# Sequence edits in a minibinder against a putative restriction endonuclease domain

The target is a putative restriction endonuclease domain-containing protein from Streptosporangiaceae.

Target sequence: MVMTSRREHADLRPTPETASRPLPSTARELFDALPQLPGLRTEVINGSLIVSPVGTPEHGWTATLIYDALRALVMDRDWRAYPGNVDVCIDGSREPVEPDFVLAPADCPRWGTRELLSSGLIMVAEIVSPGSVIDDRERKPDLYAMGLVPVMLLIDPVATPATVTVFSAPKGGEYQTVSRVAVGSELHLPAPVDFTLDTSIFEKALKRT

Starting binder sequence: MLDFSIYRENGKLILKYRKGENGDDPEIILVIENEDVDHLELFIKALIELLRKRGVDEEKIKKIEKKLEKILEEYKRR

A model of the two together, with the target as the first chain:
Amino acid sequence: MVMTSRREHADLRPTPETASRPLPSTARELFDALPQLPGLRTEVINGSLIVSPVGTPEHGWTATLIYDALRALVMDRDWRAYPGNVDVCIDGSREPVEPDFVLAPADCPRWGTRELLSSGLIMVAEIVSPGSVIDDRERKPDLYAMGLVPVMLLIDPVATPATVTVFSAPKGGEYQTVSRVAVGSELHLPAPVDFTLDTSIFEKALKRT
Amino acid sequence: MLDFSIYRENGKLILKYRKGENGDDPEIILVIENEDVDHLELFIKALIELLRKRGVDEEKIKKIEKKLEKILEEYKRR
Repeated sequence: MVMTSRREHADLRPTPETASRPLPSTARELFDALPQLPGLRTEVINGSLIVSPVGTPEHGWTATLIYDALRALVMDRDWRAYPGNVDVCIDGSREPVEPDFVLAPADCPRWGTRELLSSGLIMVAEIVSPGSVIDDRERKPDLYAMGLVPVMLLIDPVATPATVTVFSAPKGGEYQTVSRVAVGSELHLPAPVDFTLDTSIFEKALKRT
Repeated sequence: MLDFSIYRENGKLILKYRKGENGDDPEIILVIENEDVDHLELFIKALIELLRKRGVDEEKIKKIEKKLEKILEEYKRR
């Protein structure tokens, strides 16, 4: 259940009409109080509100290529693929994040009405941005492992050569299995995905300015 | 009693604010990453409006705006 800013109507005591709501006292409360802003993404990670640009067209195209590769599996399993624009609540911390790609069952549990619970997901994918610090390569896997996401895919066009990495078997806040290939090789995505991905599909999407 | 600090570090804009007057109050850290000037202005306006709606007095608002305008001018010179 979401601890949101809309609580006054359940309290039967009248409140003054001009009373201000208190200042947010946590990053989550700040996240809930701010409006969605065009071109910007907000997340809460380790108690901090993170504001960043939304993904580039290349990020969106890459997320679409992931879906295209998995389309038959998604339809066969009655899963839902979200190539962006979906919030995930990290189980345990209750921090909202917005992965570049989310794969979930049709009945994935939610936190409130707008966030999928991380522990109900099948897979997330992240696409490393130019100028990203090492935190995207190191912090994100730990975040999703803590959230009990069974599989995380990391597409890293900034590496030389560009790579795709799959993380799996989350335990104790860390992924126990990591497999990495250069773009162009096959990469097996383990259960529950259980699919061999042809990473050459990312070759054209990796051109950046 | 609202305490703000705003600075750049490693290409990020860090805004820290502490809501309370007690030393044990949690500090909210706002990190703005990889921003262009237009996005930064948009977010700053939203933040200032939120603070105003939540009762932060106008003198503090003006101080915060002044600090943020200096930072925006640095971004524009890049």

All structures here are predicted, and each outcome comes from comparing computed interfaces rather than from measurement.

## 1. I32K, L50F and V56S

In the starting binder, the first incumbent, L50 in helix 1 rests against target A33 and L34, and loop residue V56 meets target L23. Binder I32, in strand 3, has no consistent partner. Together, I32K, L50F and V56S are predicted to destabilize the complex severely. The binder can no longer be placed reliably, so no new contacts can be read. Crowding by phenylalanine and the loss of valine's nonpolar surface are both possible causes.

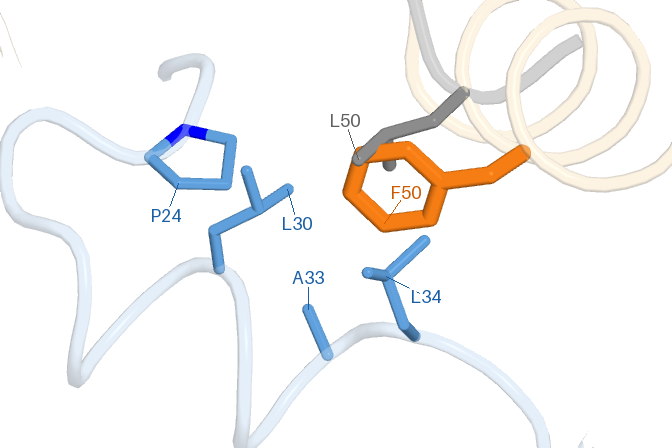
The L50F edit, with the old side chain in gray, the new one in orange and target P24, L30, A33 and L34 in blue. In every panel, a dashed line is a polar contact in that particular model; the text follows the consensus of the predictions, so the two can differ.

## 2. L30I, I32T and K53Y

This design combines L30I and I32T in strand 3 with K53Y in helix 1. Of the old residues, only binder L30 steadily touches the target, at V51. Predicted affinity falls sharply. I30 keeps that contact and Y53 reaches target P14, while binder K19 and R54 stop packing against target L23 and R21, respectively. The tyrosine may disturb this target loop, although its effect is not isolated.

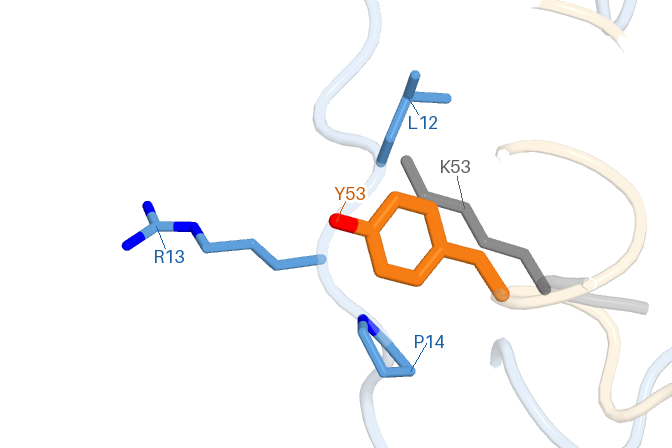
K53Y beside target L12, R13 and P14.

## 3. K19I, I28A and I29M

Binder loop residue K19 lies against target L23 and S25 and hydrogen-bonds to the L23 backbone. In strand 3, I28 touches target L30 and I29 pairs with the backbone of target L49. The combination of K19I, I28A and I29M is predicted to be damaging. I19 retains only the L23 packing, A28 contacts target L49, and M29 adds contacts with target I50 and V51. These additions may not repay the lost coverage of target S25 and L30.

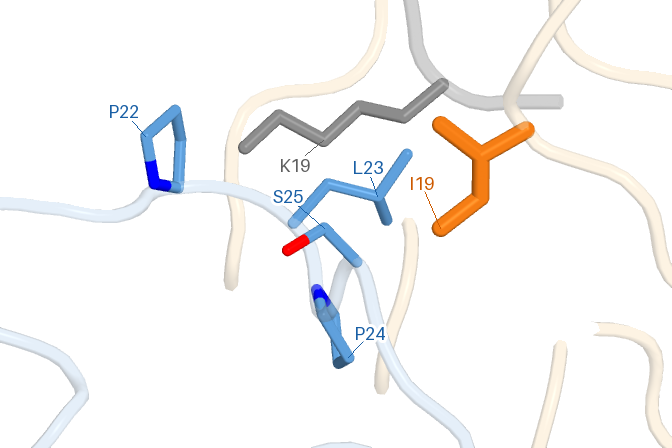
K19I with target residues P22 to S25.

## 4. E33K, F43Y and L50Y

F43Y and L50Y alter the face of helix 1, where F43 meets target L34, L37 and V51 and L50 meets target A33 and L34. E33K reverses an unengaged charge in strand 3. A large fall in predicted affinity follows. Y43 trades target L34 for L40, Y50 adds target P24, and K33 only grazes target P130 and G131. Placing two hydroxyl groups against a largely nonpolar surface plausibly carries a desolvation cost.

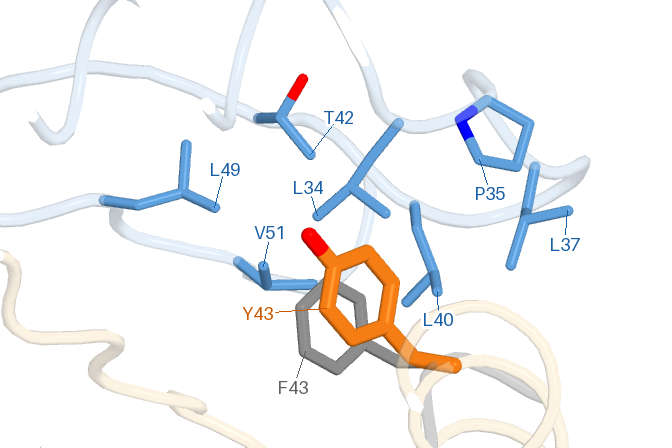
F43Y among target residues including L34, L37, L40 and V51.

## 5. V31W, K53N and R54D

V31W enlarges a strand 3 residue whose backbone pairs with target V51. K53N and R54D change helix 1, where K53 has no regular partner and R54 touches target R21 and L23 and hydrogen-bonds to the P22 backbone. The design is predicted to be strongly destabilizing. W31 gains target S52, P53, G131 and S132, but D54 keeps only target L23, which binder V56 loses. Although the edit removes a like-charge pairing with target R21, aspartate may be too short to replace arginine's contacts.

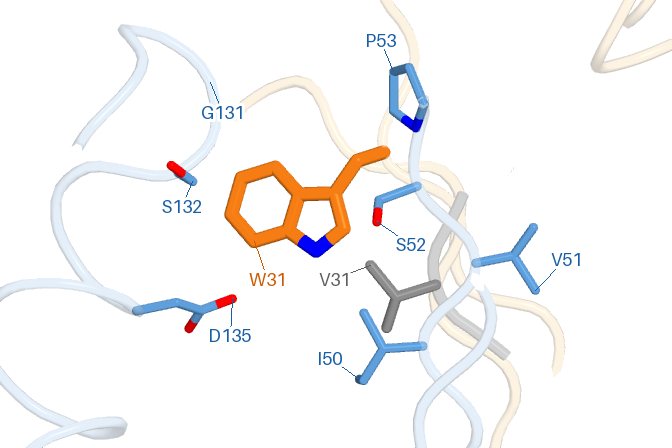
V31W near target S52, P53, G131 and S132, with the old binder overlaid on the new pose.

## 6. K19M, E35S and F43Y

Here K19M changes the lysine beside target L23 and S25, E35S changes an unengaged loop residue, and F43Y adds a hydroxyl to the ring facing target L34, L37 and V51. Predicted affinity falls. M19 lies against target L23 and P24 without the former hydrogen bond, and Y43 loses target L37. Both designs containing Y43 fare poorly, suggesting a preference for a wholly nonpolar side chain, though neither tests it alone.

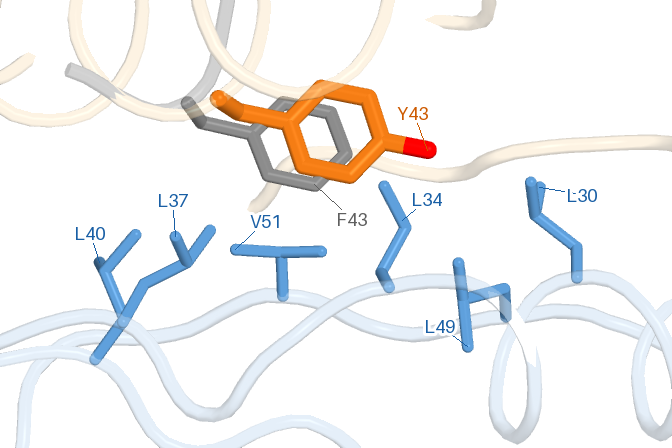
F43Y with target L34, L37, L49 and V51.

## 7. L30D, L47I and L50K

Three binder leucines are replaced through L30D, L47I and L50K. The first touches target V51 from strand 3; in helix 1, the second brushes target L30 and L34 and the third covers target A33 and L34. The predicted damage is severe, and no trustworthy arrangement of the complex emerges. A likely cause is the introduction of charges at two nonpolar contacts, where they would have to shed water.

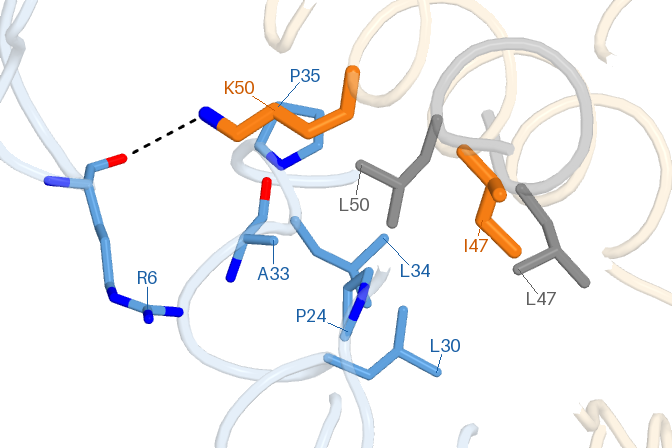
L50K and L47I near target L30, A33 and L34.

## 8. N10L, H39E and R54Y

In helix 1, H39 sits against target G39 and L40, and R54 engages target R21 to L23; binder loop residue N10 makes no lasting contact. N10L, H39E and R54Y are jointly predicted to destabilize the complex. E39 retains only target L40. Y54 spreads over target R21 to P24 and A33 but lacks the hydrogen bond to P22. Broader packing apparently does not offset what the two helix positions give up.

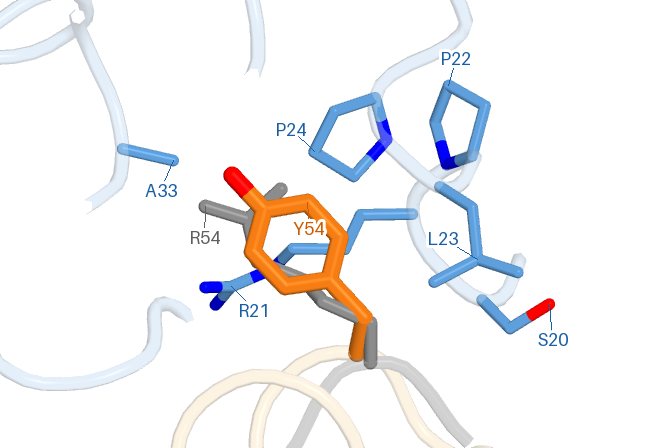
R54Y alongside target S20 to P24 and A33.

## 9. E33Y, L42M and F43I

E33Y replaces the unengaged glutamate of strand 3. L42M and F43I alter helix residues that share target L37, with F43 also touching target L34 and V51. The edits are predicted to be tolerated, without displacing the incumbent. Y33 pairs with the target V51 backbone, hydrogen-bonds to target D135 and packs against target I50, S52 and S132. M42 adds target P38, whereas I43 exchanges target L34 and L37 for L40. Gains along the strand may cancel losses under the helix.

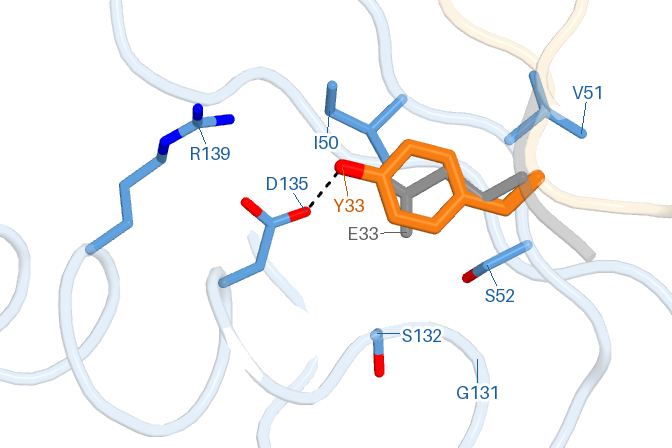
E33Y with target I50, V51, S52, S132 and D135.

## 10. K19W, I28Y and V31I

K19W and I28Y put aromatic rings where lysine meets target L23 and S25 and isoleucine meets target L30. V31I lengthens the strand residue paired with target V51. The result is a fall in predicted affinity. W19 and Y28 form hydrogen bonds to the target backbone within P24 to T26, and I31 adds target L49 and I50. However, binder Y17 loses its bond to target P24, and binder L50 loses target L34, so the rings may displace more useful contacts than they create.

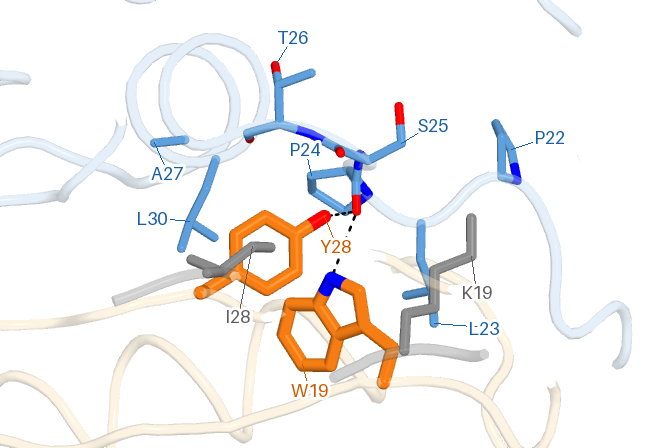
I28Y and K19W beside target P22 to A27 and L30.

## 11. L30F, N34Q and K53I

L30F enlarges the strand residue resting on target V51, while N34Q in a loop and K53I in helix 1 change positions without steady partners. Predicted affinity drops steeply. F30 still meets target V51 and I53 reaches target P24, A33 and L34, but the binder shifts, and its Y17 and K19 lose contacts with target L23 to S25. The new nonpolar side chains may draw it into a poorer position.

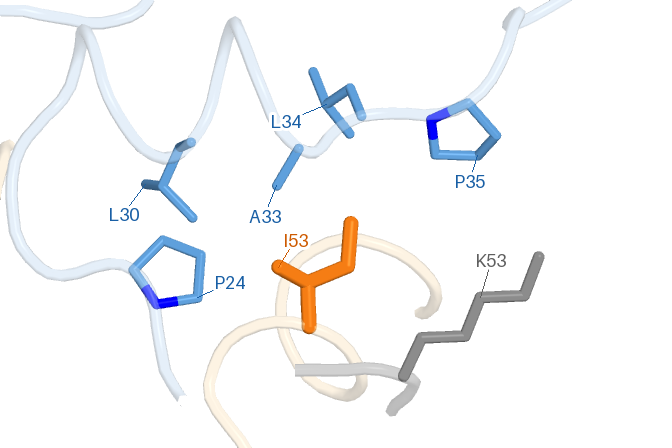
K53I near target P24, A33 and L34, with the old binder superposed on the new pose.

## 12. E33Q, E35D and L47Y

Neither E33 in strand 3 nor E35 in the following loop consistently touches the target, and helix residue L47 only skims target L30 and L34. E33Q, E35D and L47Y together are predicted to be damaging. Q33 and D35 remain unengaged, Y47 settles against target L30, and binder K19 stops packing against target L23. The bulkier tyrosine is a plausible cause, as it could change how the helix sits.

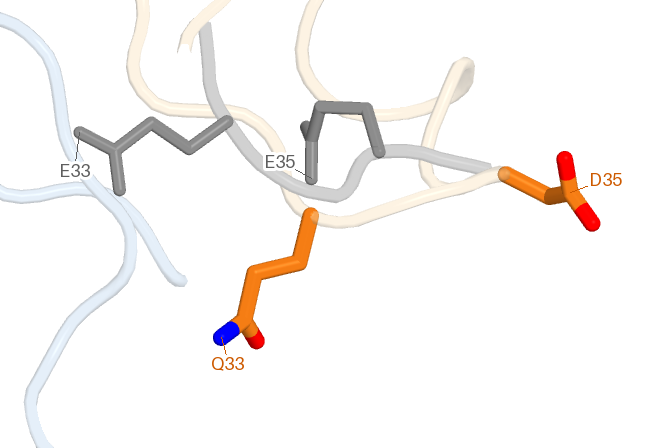
E33Q and E35D, with the old binder overlaid on the new pose and no target residue near enough to show.

## 13. E27D, L30I and E33Q

E27D, L30I and E33Q all lie in strand 3, where binder L30 contacts target V51 and neither glutamate has a regular partner. This design is predicted to stabilize the complex and becomes the incumbent, carrying all three edits forward. I30 now meets target L30 and L49, and binder I32 takes up target V51. Q33 pairs with the target V51 backbone, touches target I50 and S52, and hydrogen-bonds to target D135; D27 stays free.

Longer strand pairing and a neutral amide beside the acidic D135 probably help. Yet L30I and E33Q also occur in designs 2 and 12, respectively, without these contacts, so their value seems to depend on the accompanying edits.

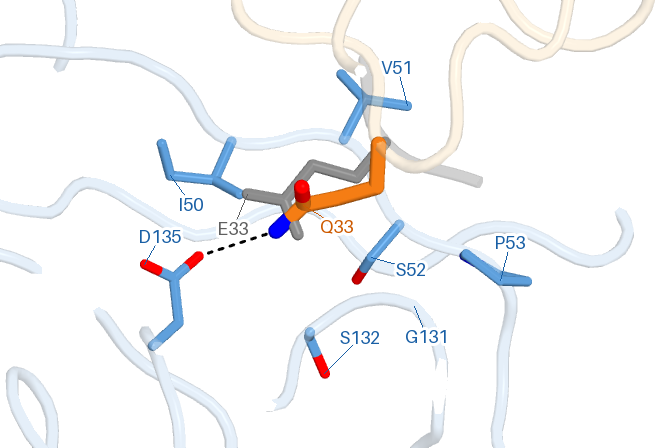
E33Q with target I50, V51, S52 and D135.

## 14. K19R, F43V and R54E

In the new incumbent, K19 touches target L23 and S25, F43 covers target L34, L49 and V51, and R54 engages target R21 to L23. With K19R, F43V and R54E, predicted affinity is essentially unchanged, and the incumbent stays. R19 hydrogen-bonds to the target P24 backbone, V43 keeps only target V51, and E54 loses the bond to target P22. Relief of charge repulsion near target R21 and the new hydrogen bond may balance these losses.

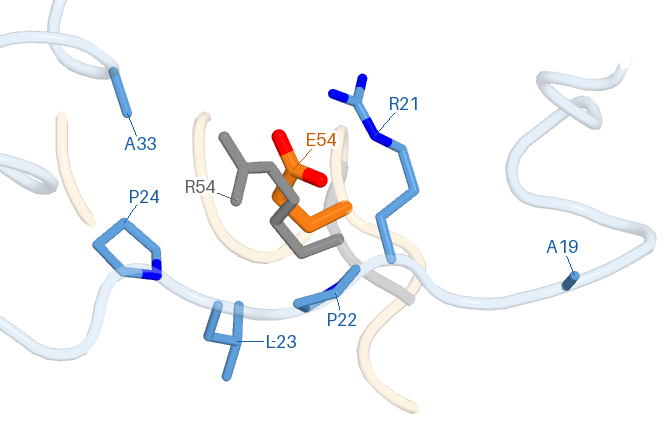
R54E near target R21, P22 and L23.

## 15. F4I, K19L and E35V

K19L replaces the loop lysine lying against target L23 and S25. F4I in strand 1 and E35V in a loop alter residues with no persistent target contact. Predicted affinity rises, and all three edits pass into the new incumbent. L19 preserves both contacts, V35 reaches target S52, and binder N34 gains target P53, although Q33 loses its packing. I4 remains outside the interface.

The gain may come from closer seating of the loop after strand 3. Nonpolar character at position 19 is not a sufficient explanation, since designs with isoleucine, methionine or tryptophan there fare worse.

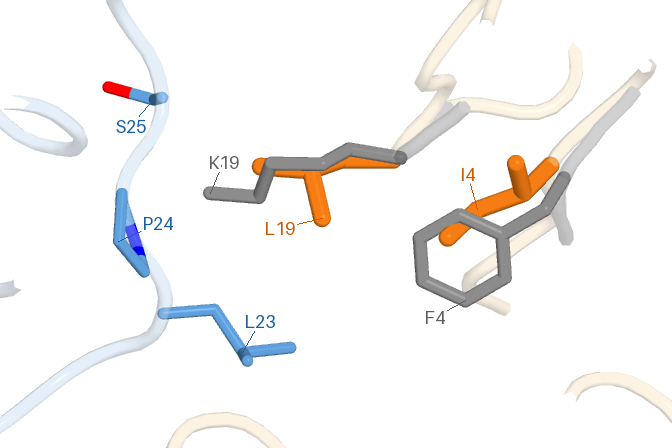
K19L and F4I, shown with target L23, P24 and S25.

## 16. V31M, N34G and H39L

Strand residue V31 pairs with target L49 and V51 and touches I50. Loop residue N34 meets target P53 and G131, and helix residue H39 meets target G39 and L40; they also hydrogen-bond to the target backbone at G131 and P38, respectively. V31M, N34G and H39L are predicted to be tolerated but bring no clear advantage, so the incumbent is retained. M31 reproduces valine's contacts, while G34 and L39 forfeit their predecessors' hydrogen bonds. New contacts from L39 to target P53 and from Q33 to target D135 may compensate.

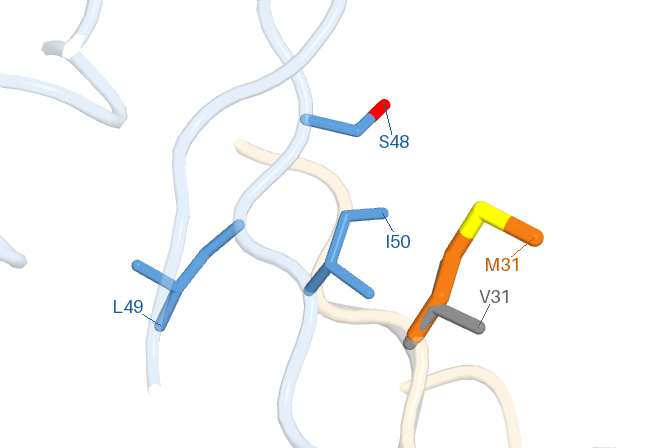
V31M beside target S48, L49 and I50.

## The resulting binder and what the target favors

Design 15 is the best overall. It carries F4I, K19L, E27D, L30I, E33Q and E35V, and its predicted affinity is far above that of the starting binder.

Final binder sequence: MLDISIYRENGKLILKYRLGENGDDPDIIIVIQNVDVDHLELFIKALIELLRKRGVDEEKIKKIEKKLEKILEEYKRR

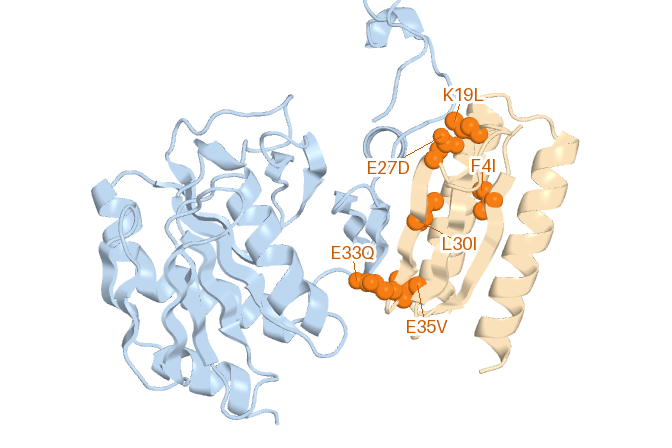
The whole final complex, with the target in pale blue, the binder in pale orange and side chains that differ from the start as orange spheres.

Because every design combines edits, preferences at single positions remain inferences. The predictions favor a binder strand whose positions 29, 31 and 33 pair with the backbone of target L49 and V51. Aliphatic side chains at binder 28, 30 and 32 together cover target P24 to A27, L30, L49 and V51. A neutral residue capable of hydrogen bonding suits position 33, near target D135, while binder N34 and V35 extend the interface to target S52, P53 and G131.

On the helix, the predictions favor nonpolar residues at binder 42, 43, 46 and 50, facing target A33 to P38, with H39 against target G39 and L40. Smaller aliphatic residues at 43 are tolerated in combination. Binder Y17, L19, R54 and V56 hold the target loop from R21 to S25 through packing and hydrogen bonds to its backbone.

The predictions disfavor designs with charges at binder 30 and 50, aromatic rings at 30, 47 or 50, tyrosine at 43, or any of the tested replacements for K53. Large side chains often add contacts while predicted affinity falls, so a new contact appears most useful when the strand, helix and loop all stay seated.